Mutating a minibinder against a bacterial RNase H type-1 domain-containing protein

Target sequence: MVEDITPPKRIVLIFDGGSRGNPGPAYGSYRLELPDLPPMDRSIEFEEPLTNNQAEYRTLLAALETLVELLEQRGTPTHGTILEIQTDSELVARQLSGVYKVRNPKLQPLYDRVRALLARFDHWEVHWQPREVIYQYFGH

Starting binder sequence: QNEVSEDFKADVMSFLLENFDGKDKPDEEKVEKALKKYADENGFSEAQKKAAKEVMKEFIRERQAQ

In silico complex, binder last:
């Protein structure tokens, strides 16, 4: 784990996805905080009905794809940084950290794609946050 | 005894979260029905059924505050 006096550079990814009904009309928002850049916020309205958990994973996937593309455009390697992911989804946080297995076949492909993108980073962490904290960013 | 381990309880919670977690409060009757089906399909003992019901109550209680 990281033990130093000078911490490595940290990228923060905050996301929230949801649906009205479960499944139902689905949405997501994410925020990327990179060093030396203003925060980048984006919103998504998904075309198809999704469960809440599908919307969470789809939003995280979109955020990671945007982050990787941004780093590539800037010539910034994914190595040498810590990616910190913040979510109010207990399921996503625990599945990413390995505490829970992914057993739902509708979630498995999304989880696999997320893990493939995360593997590009030397270090990443997932931190669960109360809904109130995430709500302050996105209003949902 | 491994019959009702922390891993068993985590598997039950994971089942509940994968199927019912969301922005809206879960429908308790649907959750209970799904848990009974899950318990039957996996051959839960009576001790496991009791423990699973307690996990379900915790899941429901935590989501009622949303």
């Amino acid at each position: 784990m990281v033990e130093d006096i000078t911490p490595p550079k940290r990228i923060v990814l905050i996301f929230d996805g949801g649906s009205r009904g479960n499944p139902g009309p689905a949405y997501g928002s994410y925020r990327l905080e990179l060093p030396d850049l203003p925060p980048m916020d984006r919103s998504i309205e998904f075309e198809e009905p999704l469960t809440n958990n599908q919307a969470e994973y789809r939003t995280l996937l979109a955020a990671l794809e945007t982050l990787v593309e941004l780093l590539e455009q800037r010539g910034t390697p994914t190595h040498g940084t810590i990616l910190e992911i913040q979510t109010d989804s207990e399921l996503v946080a625990r599945q990413l950290s390995g505490v829970y297995k992914v057993r739902n076949p509708k979630l498995q492909p999304l989880y696999d794609r997320v893990r493939a993108l995360l593997a590009r980073f030397d270090h990443w962490e997932v931190h669960w946050q109360p809904r109130e904290v995430i709500y302050q960013y996105f209003g949902h | 005894q491994n019959e009702v381990s922390e891993d068993f309880k985590a598997d039950v919670m994971s089942f509940l979260l994968e199927n019912f977690d969301g922005k809206d409060k879960p429908d308790e009757e649907k959750v209970e029905k799904a848990l009974k089906k899950y318990a039957d399909e996996n051959g839960f003992s009576e001790a496991q059924k009791k423990a699973a019901k307690e996990v379900m109550k915790e899941f429901i209680r935590e989501r009622q505050a949303q």

Every structure and binding effect described here is predicted by computation, not measured.

Trial 1. If the binder carried asparagine in place of Ser14 and lysine in place of Gln64, would it bind more strongly?

Prediction: Yes, binding is expected to strengthen, and this becomes the best design so far. In the binder's first helix, Ser14 rests against target Tyr100. Asparagine keeps that contact, and its longer amide side chain adds hydrogen bonds to target Gln95 and the backbone of Lys101. Binder position 64, in the third helix, makes no lasting contact either way, so Asn14 is the likelier contributor.

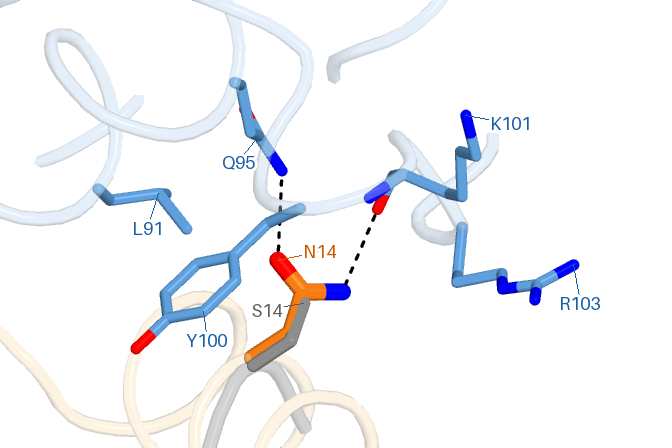
Asparagine in place of binder Ser14 near target Gln95, Tyr100 and Lys101, with the old side chain gray, the new one orange and target residues blue. Throughout, dashed lines are the polar contacts of just the one model drawn; the text follows the consensus of the predictions, so the two can differ.

Trial 2. Compared with the best design so far, is binding worse or better with leucine in place of Glu18 and serine in place of Phe20?

Prediction: Much worse, most likely, with no reliable placement on the target. Binder Glu18, in the first helix, hydrogen-bonds to target Gln95 and the backbones of Arg103 and Asn104, which leucine's hydrocarbon side chain cannot do. Binder Phe20 only grazes target Asn22, though it might support the binder's fold.

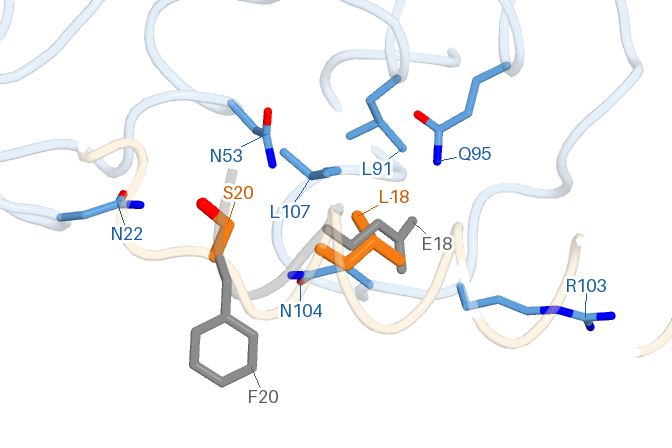
Binder mutations to Leu18 and Ser20, overlaid on the earlier pose, near target Asn22, Gln95, Arg103 and Asn104.

Trial 3. Are lysine in place of Leu17 and arginine in place of Lys23 likely to hurt the interaction?

Prediction: Yes, badly, and the bound arrangement becomes uncertain. Binder Leu17, in the first helix, nestles against target Glu90, Leu91 and Tyr100, where burying a charge is probably costly. The binder's loop residue Lys23 forms a salt bridge with target Asp16 beside Gly18. Arginine keeps the charge but may fit poorly so near target Arg131.

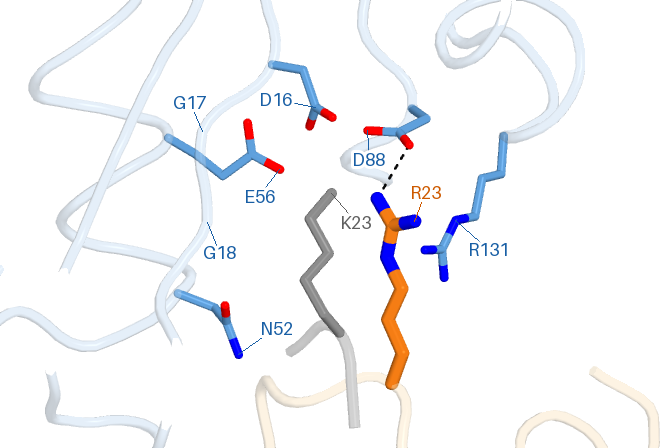
Arginine in place of binder Lys23, near target Asp16, Asp88 and Arg131.

Trial 4. Assume histidine in place of Asn19 and aspartate in place of Lys23. Is binding predicted to drop?

Prediction: Yes, sharply, leaving no trustworthy model of the complex. Binder Asn19 has no stable contact to lose. Aspartate at binder position 23 reverses the charge facing target Asp16, plausibly turning attraction into repulsion.

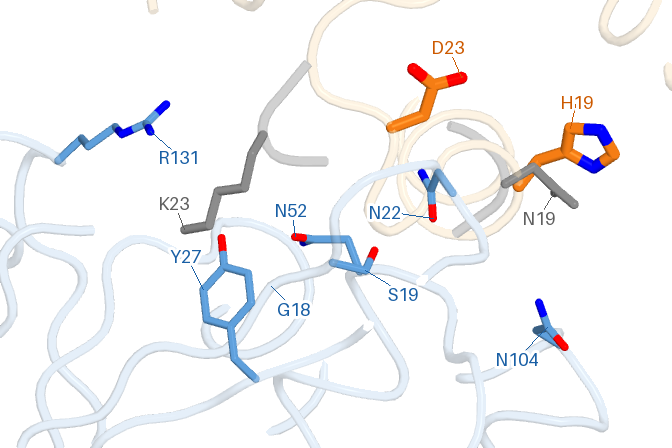
Binder mutations to Asp23 and His19, overlaid on the earlier pose, near target Gly18, Asn22 and Arg131.

Trial 5. Would isoleucine in place of Ala10 and tyrosine in place of Lys23 hurt how this binder sticks?

Prediction: Yes, they are predicted to hurt greatly, and where the binder sits is unclear. Binder Ala10, in the first helix, touches target Tyr100, and branched isoleucine might crowd it. Uncharged tyrosine also cannot replace the salt bridge to target Asp16.

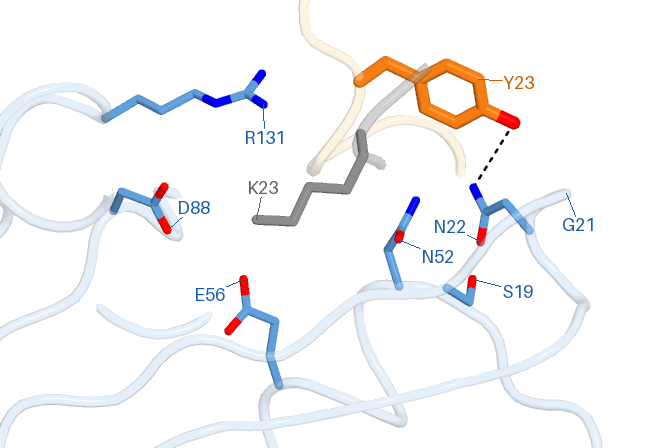
Tyrosine in place of binder Lys23, near target Glu56, Asp88 and Arg131.

Trial 6. What do aspartate in place of Glu18 and asparagine in place of Asp24 mean for target engagement?

Prediction: Probably far weaker engagement, with the binder shifting position. Of binder Glu18's partners, Asp18 retains only target Asn104, suggesting that the charge needs glutamate's longer reach. Binder loop position 24 trades a faint contact with target Gly21 for one with Arg131. Elsewhere, the loop loses its hold on target Asn22 and Gly18, although binder Lys23 gains a salt bridge to target Asp88.

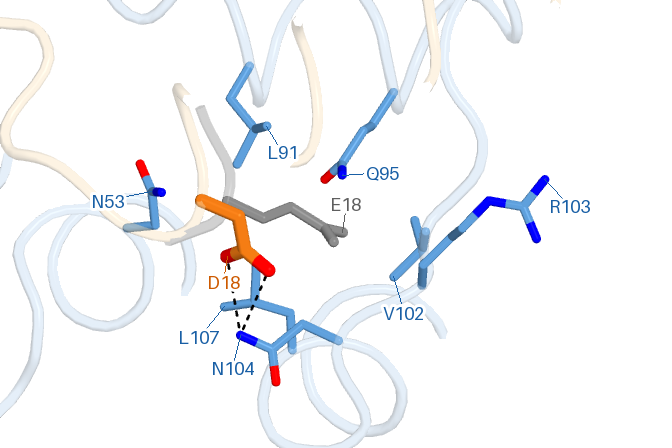
Aspartate in place of binder Glu18, near target Gln95, Arg103 and Asn104.

Trial 7. If the binder carried alanine in place of Leu17 and lysine in place of Asp21, would binding strengthen?

Prediction: No, it is expected to weaken greatly, and no dependable fit emerges. Alanine is probably too small to fill leucine's space against target Leu91 and Tyr100. Binder Asp21 makes a backbone hydrogen bond with target Asn22, which lysine might disturb by reshaping the loop.

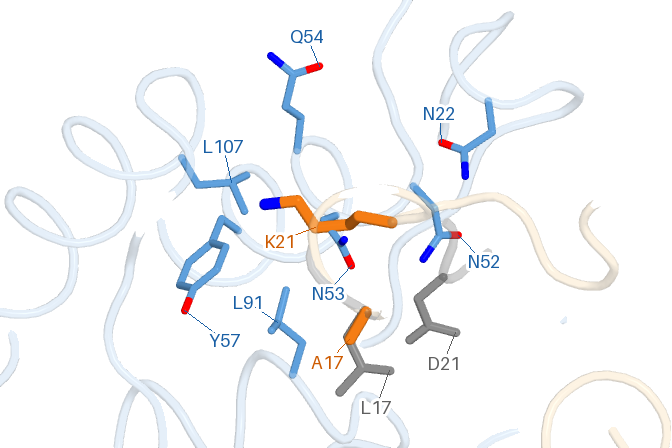
Binder mutations to Ala17 and Lys21, overlaid on the earlier pose, near target Asn22, Asn53 and Leu91.

Trial 8. Does binding get worse or better with phenylalanine in place of Lys23 and tyrosine in place of Gln66?

Prediction: Far worse, most likely. Binder Phe23 leans on target Arg131 but gives up the Asp16 salt bridge and the Gly18 contact. Tyr66, at the binder's previously unengaged tail, merely brushes target Arg131. An aromatic contact seems a poor exchange for lysine's charge pair.

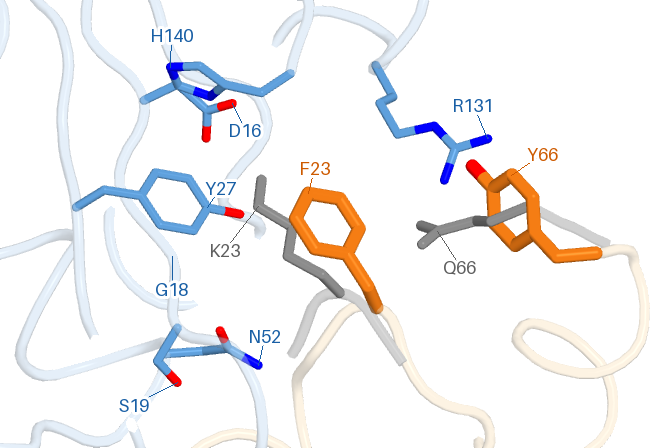
Binder mutations to Phe23 and Tyr66, near target Asp16, Gly18 and Arg131.

Trial 9. Is the interaction likely to suffer with valine in place of Asp11 and lysine in place of Leu17?

Prediction: Yes, severely, and the binder cannot be placed with confidence. Valine cannot form the salt bridge linking Asp11, in the binder's first helix, to target Arg103. Lysine again brings a charge to a largely nonpolar contact, so either mutation could be responsible.

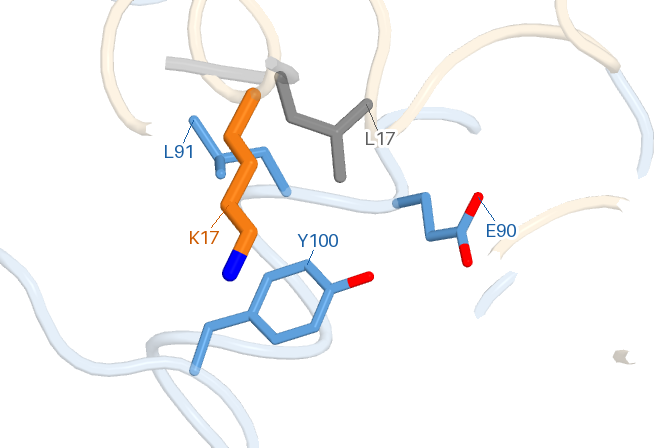
Lysine in place of binder Leu17, near target Glu90, Leu91 and Tyr100.

Trial 10. Suppose the binder has glutamate in place of Asn14 and serine in place of Gly22. Is binding predicted to drop?

Prediction: Yes, steeply, with no clear bound position. Unlike asparagine, glutamate's charged side chain cannot donate hydrogen bonds, which may undo the links to target Gln95 and Lys101. Binder Gly22 only skims target Asn22 and Asn52, but its flexibility may help the loop turn.

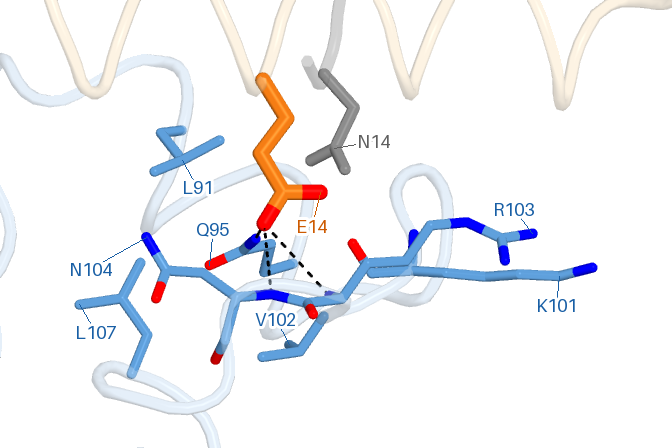
Glutamate in place of binder Asn14, near target Gln95, Lys101 and Arg103.

Trial 11. Would glutamate in place of Asp11 and lysine in place of Met13 hurt how this binder sticks?

Prediction: No, likely no real effect, and neither mutation is kept. Binder Glu11 preserves the salt bridge to target Arg103. On the same helix, Lys13 lies against target Tyr100 as methionine does and adds a salt bridge to target Glu90. The contacts do not explain why this brings no gain.

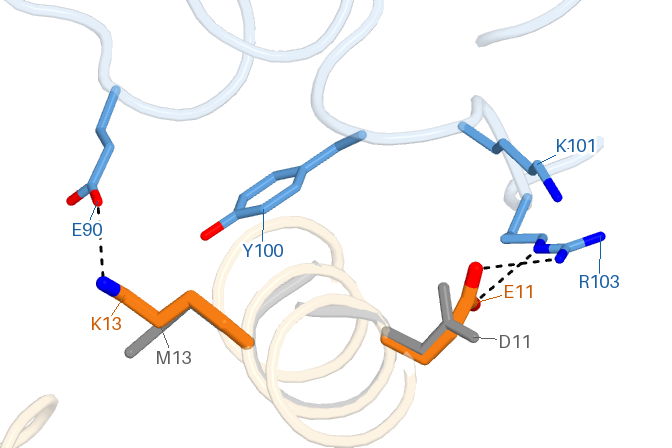
Binder mutations to Lys13 and Glu11, near target Glu90, Tyr100 and Arg103.

Trial 12. What follows for target engagement from tryptophan in place of Leu17 and alanine in place of Glu18?

Prediction: Probably much weaker engagement, without a convincing bound structure. Tryptophan may be too bulky for leucine's place by target Leu91 and Tyr100, while alanine removes the carboxylate that reaches target Gln95, Arg103 and Asn104.

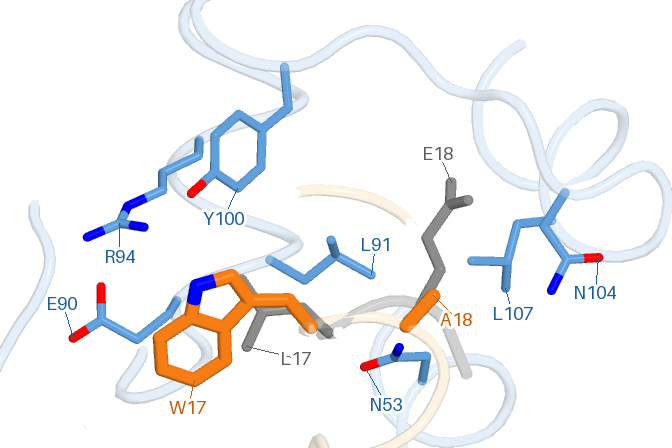
Binder mutations to Ala18 and Trp17, near target Leu91, Tyr100 and Asn104.

Trial 13. With tyrosine in place of Leu17 and proline in place of Asp21, would the binder hold more tightly?

Prediction: No, its modelled hold is far weaker and its placement doubtful. Tyrosine's rigid ring may fit poorly against target Leu91 and Tyr100. Proline restricts the backbone and lacks an amide hydrogen, so it could distort the binder loop beside target Asn22.

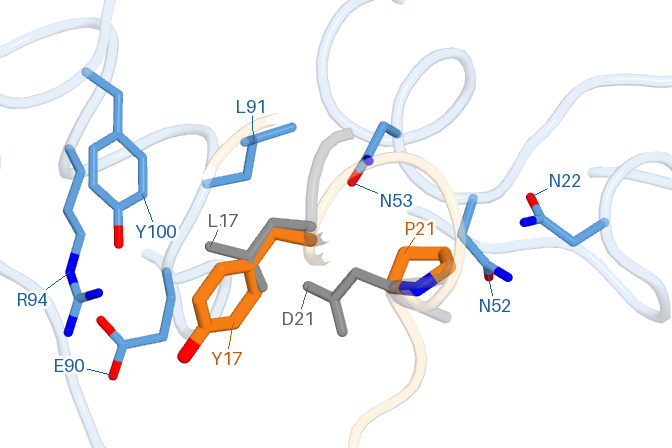
Binder mutations to Tyr17 and Pro21, near target Asn22, Leu91 and Tyr100.

Trial 14. Assume threonine in place of Ser5 and lysine in place of Glu62. Is binding predicted to drop?

Prediction: No, it is predicted to rise, and both mutations join the best design so far. Glu62, in the binder's third helix, sits near the similarly negative target Glu90. Lysine hardly touches that residue, so relief from repulsion is a likelier explanation than a new bond. Binder loop position 5 has no persistent contact before or after.

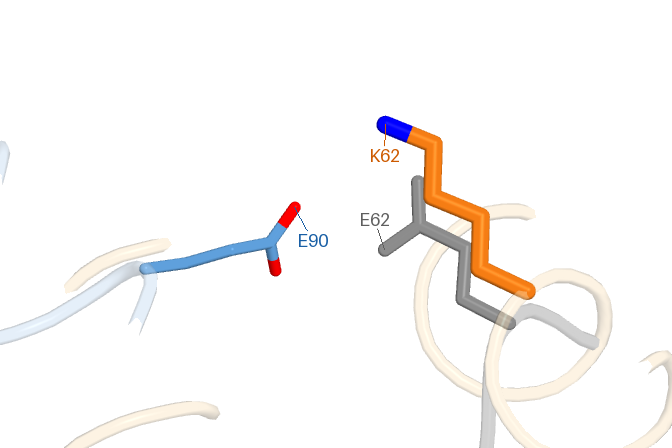
Lysine in place of binder Glu62, near target Glu90.

Trial 15. Is binding worse or better with serine in place of Asn14 and glutamine in place of Lys64?

Prediction: Much worse, most likely. This undoes the first trial's mutations. Binder Ser14 still meets target Tyr100 and here bonds to the Lys101 backbone, but the hydrogen bond to target Gln95 disappears. Since binder position 64 remains unengaged, that bond looks important.

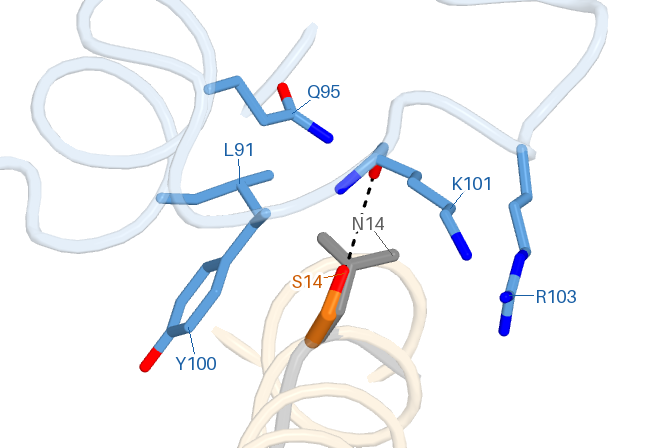
Serine in place of binder Asn14, near target Gln95, Tyr100 and Lys101.

Trial 16. Are phenylalanine in place of Leu17 and glycine in place of Asp21 likely to hurt the interaction?

Prediction: Yes, considerably. Binder Phe17 keeps contact with target Asn53, Glu90 and Leu91 but loses Tyr100, suggesting that shape matters as well as hydrophobicity. Binder Gly21 loses the backbone hydrogen bond to target Asn22, perhaps by loosening the loop. A salt bridge gained between binder Lys23 and target Asp88 does not compensate.

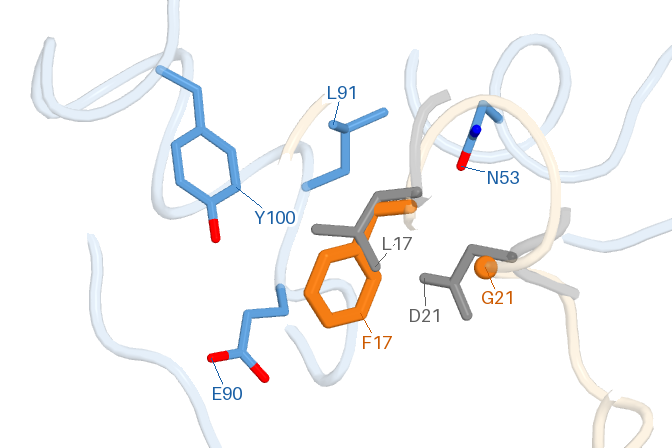
Binder mutations to Phe17 and Gly21, with target Asn53, Glu90, Leu91 and Tyr100.

Trial 17. Would histidine in place of Ala10 and glutamate in place of Asp24 hurt how this binder sticks?

Prediction: No, they should help, and both enter the best design so far. Binder His10 keeps alanine's contact with target Tyr100 and extends to Val99. Binder Glu24 hydrogen-bonds to the backbone of target Gly21, whereas the shorter aspartate has no regular partner. Added reach at either position could explain the gain.

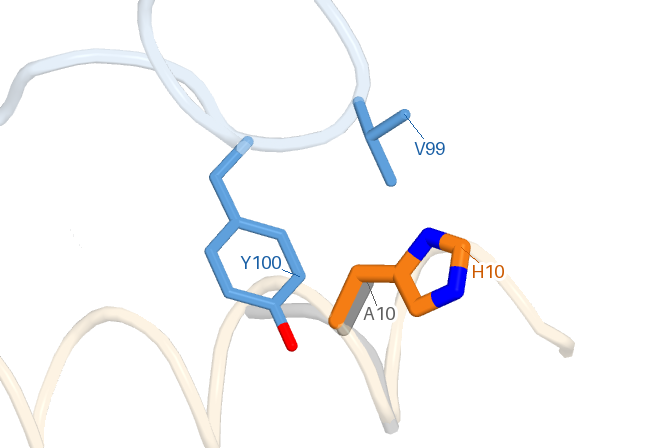
Histidine in place of binder Ala10, near target Val99 and Tyr100.

Trial 18. In this updated design, how do phenylalanine in place of Leu17 and glycine in place of Asp21 affect target engagement?

Prediction: Probably far weaker engagement again. These positions once more lose target Tyr100 and Asn22. Binder Glu18 also lets go of target Arg103, binder Lys23 leaves target Gly18, and binder Lys62 approaches the like-charged target Arg94. New links from binder Asn19 and Lys23 to target Asn22 and Asp88, respectively, do not make up the difference.

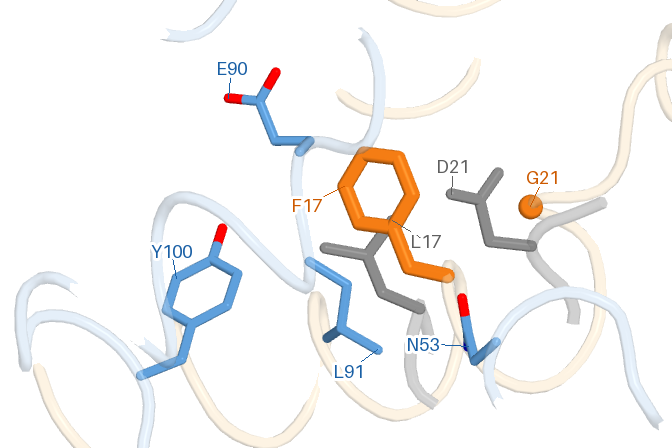
Binder mutations to Phe17 and Gly21, with target Asn53, Glu90, Leu91 and Tyr100.

The best design overall combines trials 1, 14 and 17 and is predicted to bind far better than the start: QNEVTEDFKHDVMNFLLENFDGKEKPDEEKVEKALKKYADENGFSEAQKKAAKEVMKEFIRKRKAQ

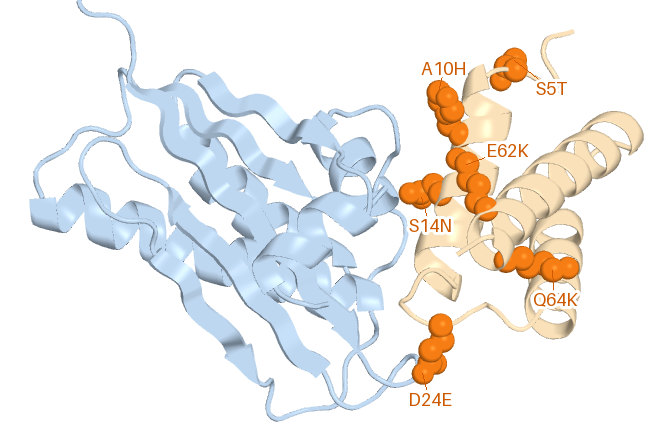
The final complex, with the target pale blue, the binder pale orange and side chains that differ from the start as orange spheres.

The predictions favor a first binder helix with asparagine at 14 to bond with target Gln95 and Lys101, leucine at 17 to fit against target Leu91 and Tyr100, and glutamate at 18 to reach target Gln95, Arg103 and Asn104. Alongside them, binder His10 covers target Val99 and Tyr100, either acidic residue at 11 pairs with target Arg103, and methionine or lysine at 13 lies against target Tyr100.

In the binder's loop, they favor Asp21 beside target Asn22, Lys23 facing target Asp16, and Glu24 reaching target Gly21. In its third helix, they favor positive charge near target Glu90, with binder Arg63 forming a salt bridge and Lys62 apparently avoiding repulsion.

Because the mutations come in pairs, each position's share is an inference. Still, the predictions argue against charged, tiny or aromatic residues at binder position 17, shorter or nonpolar ones at 18, serine or glutamate at 14, and replacing Lys23, even with arginine.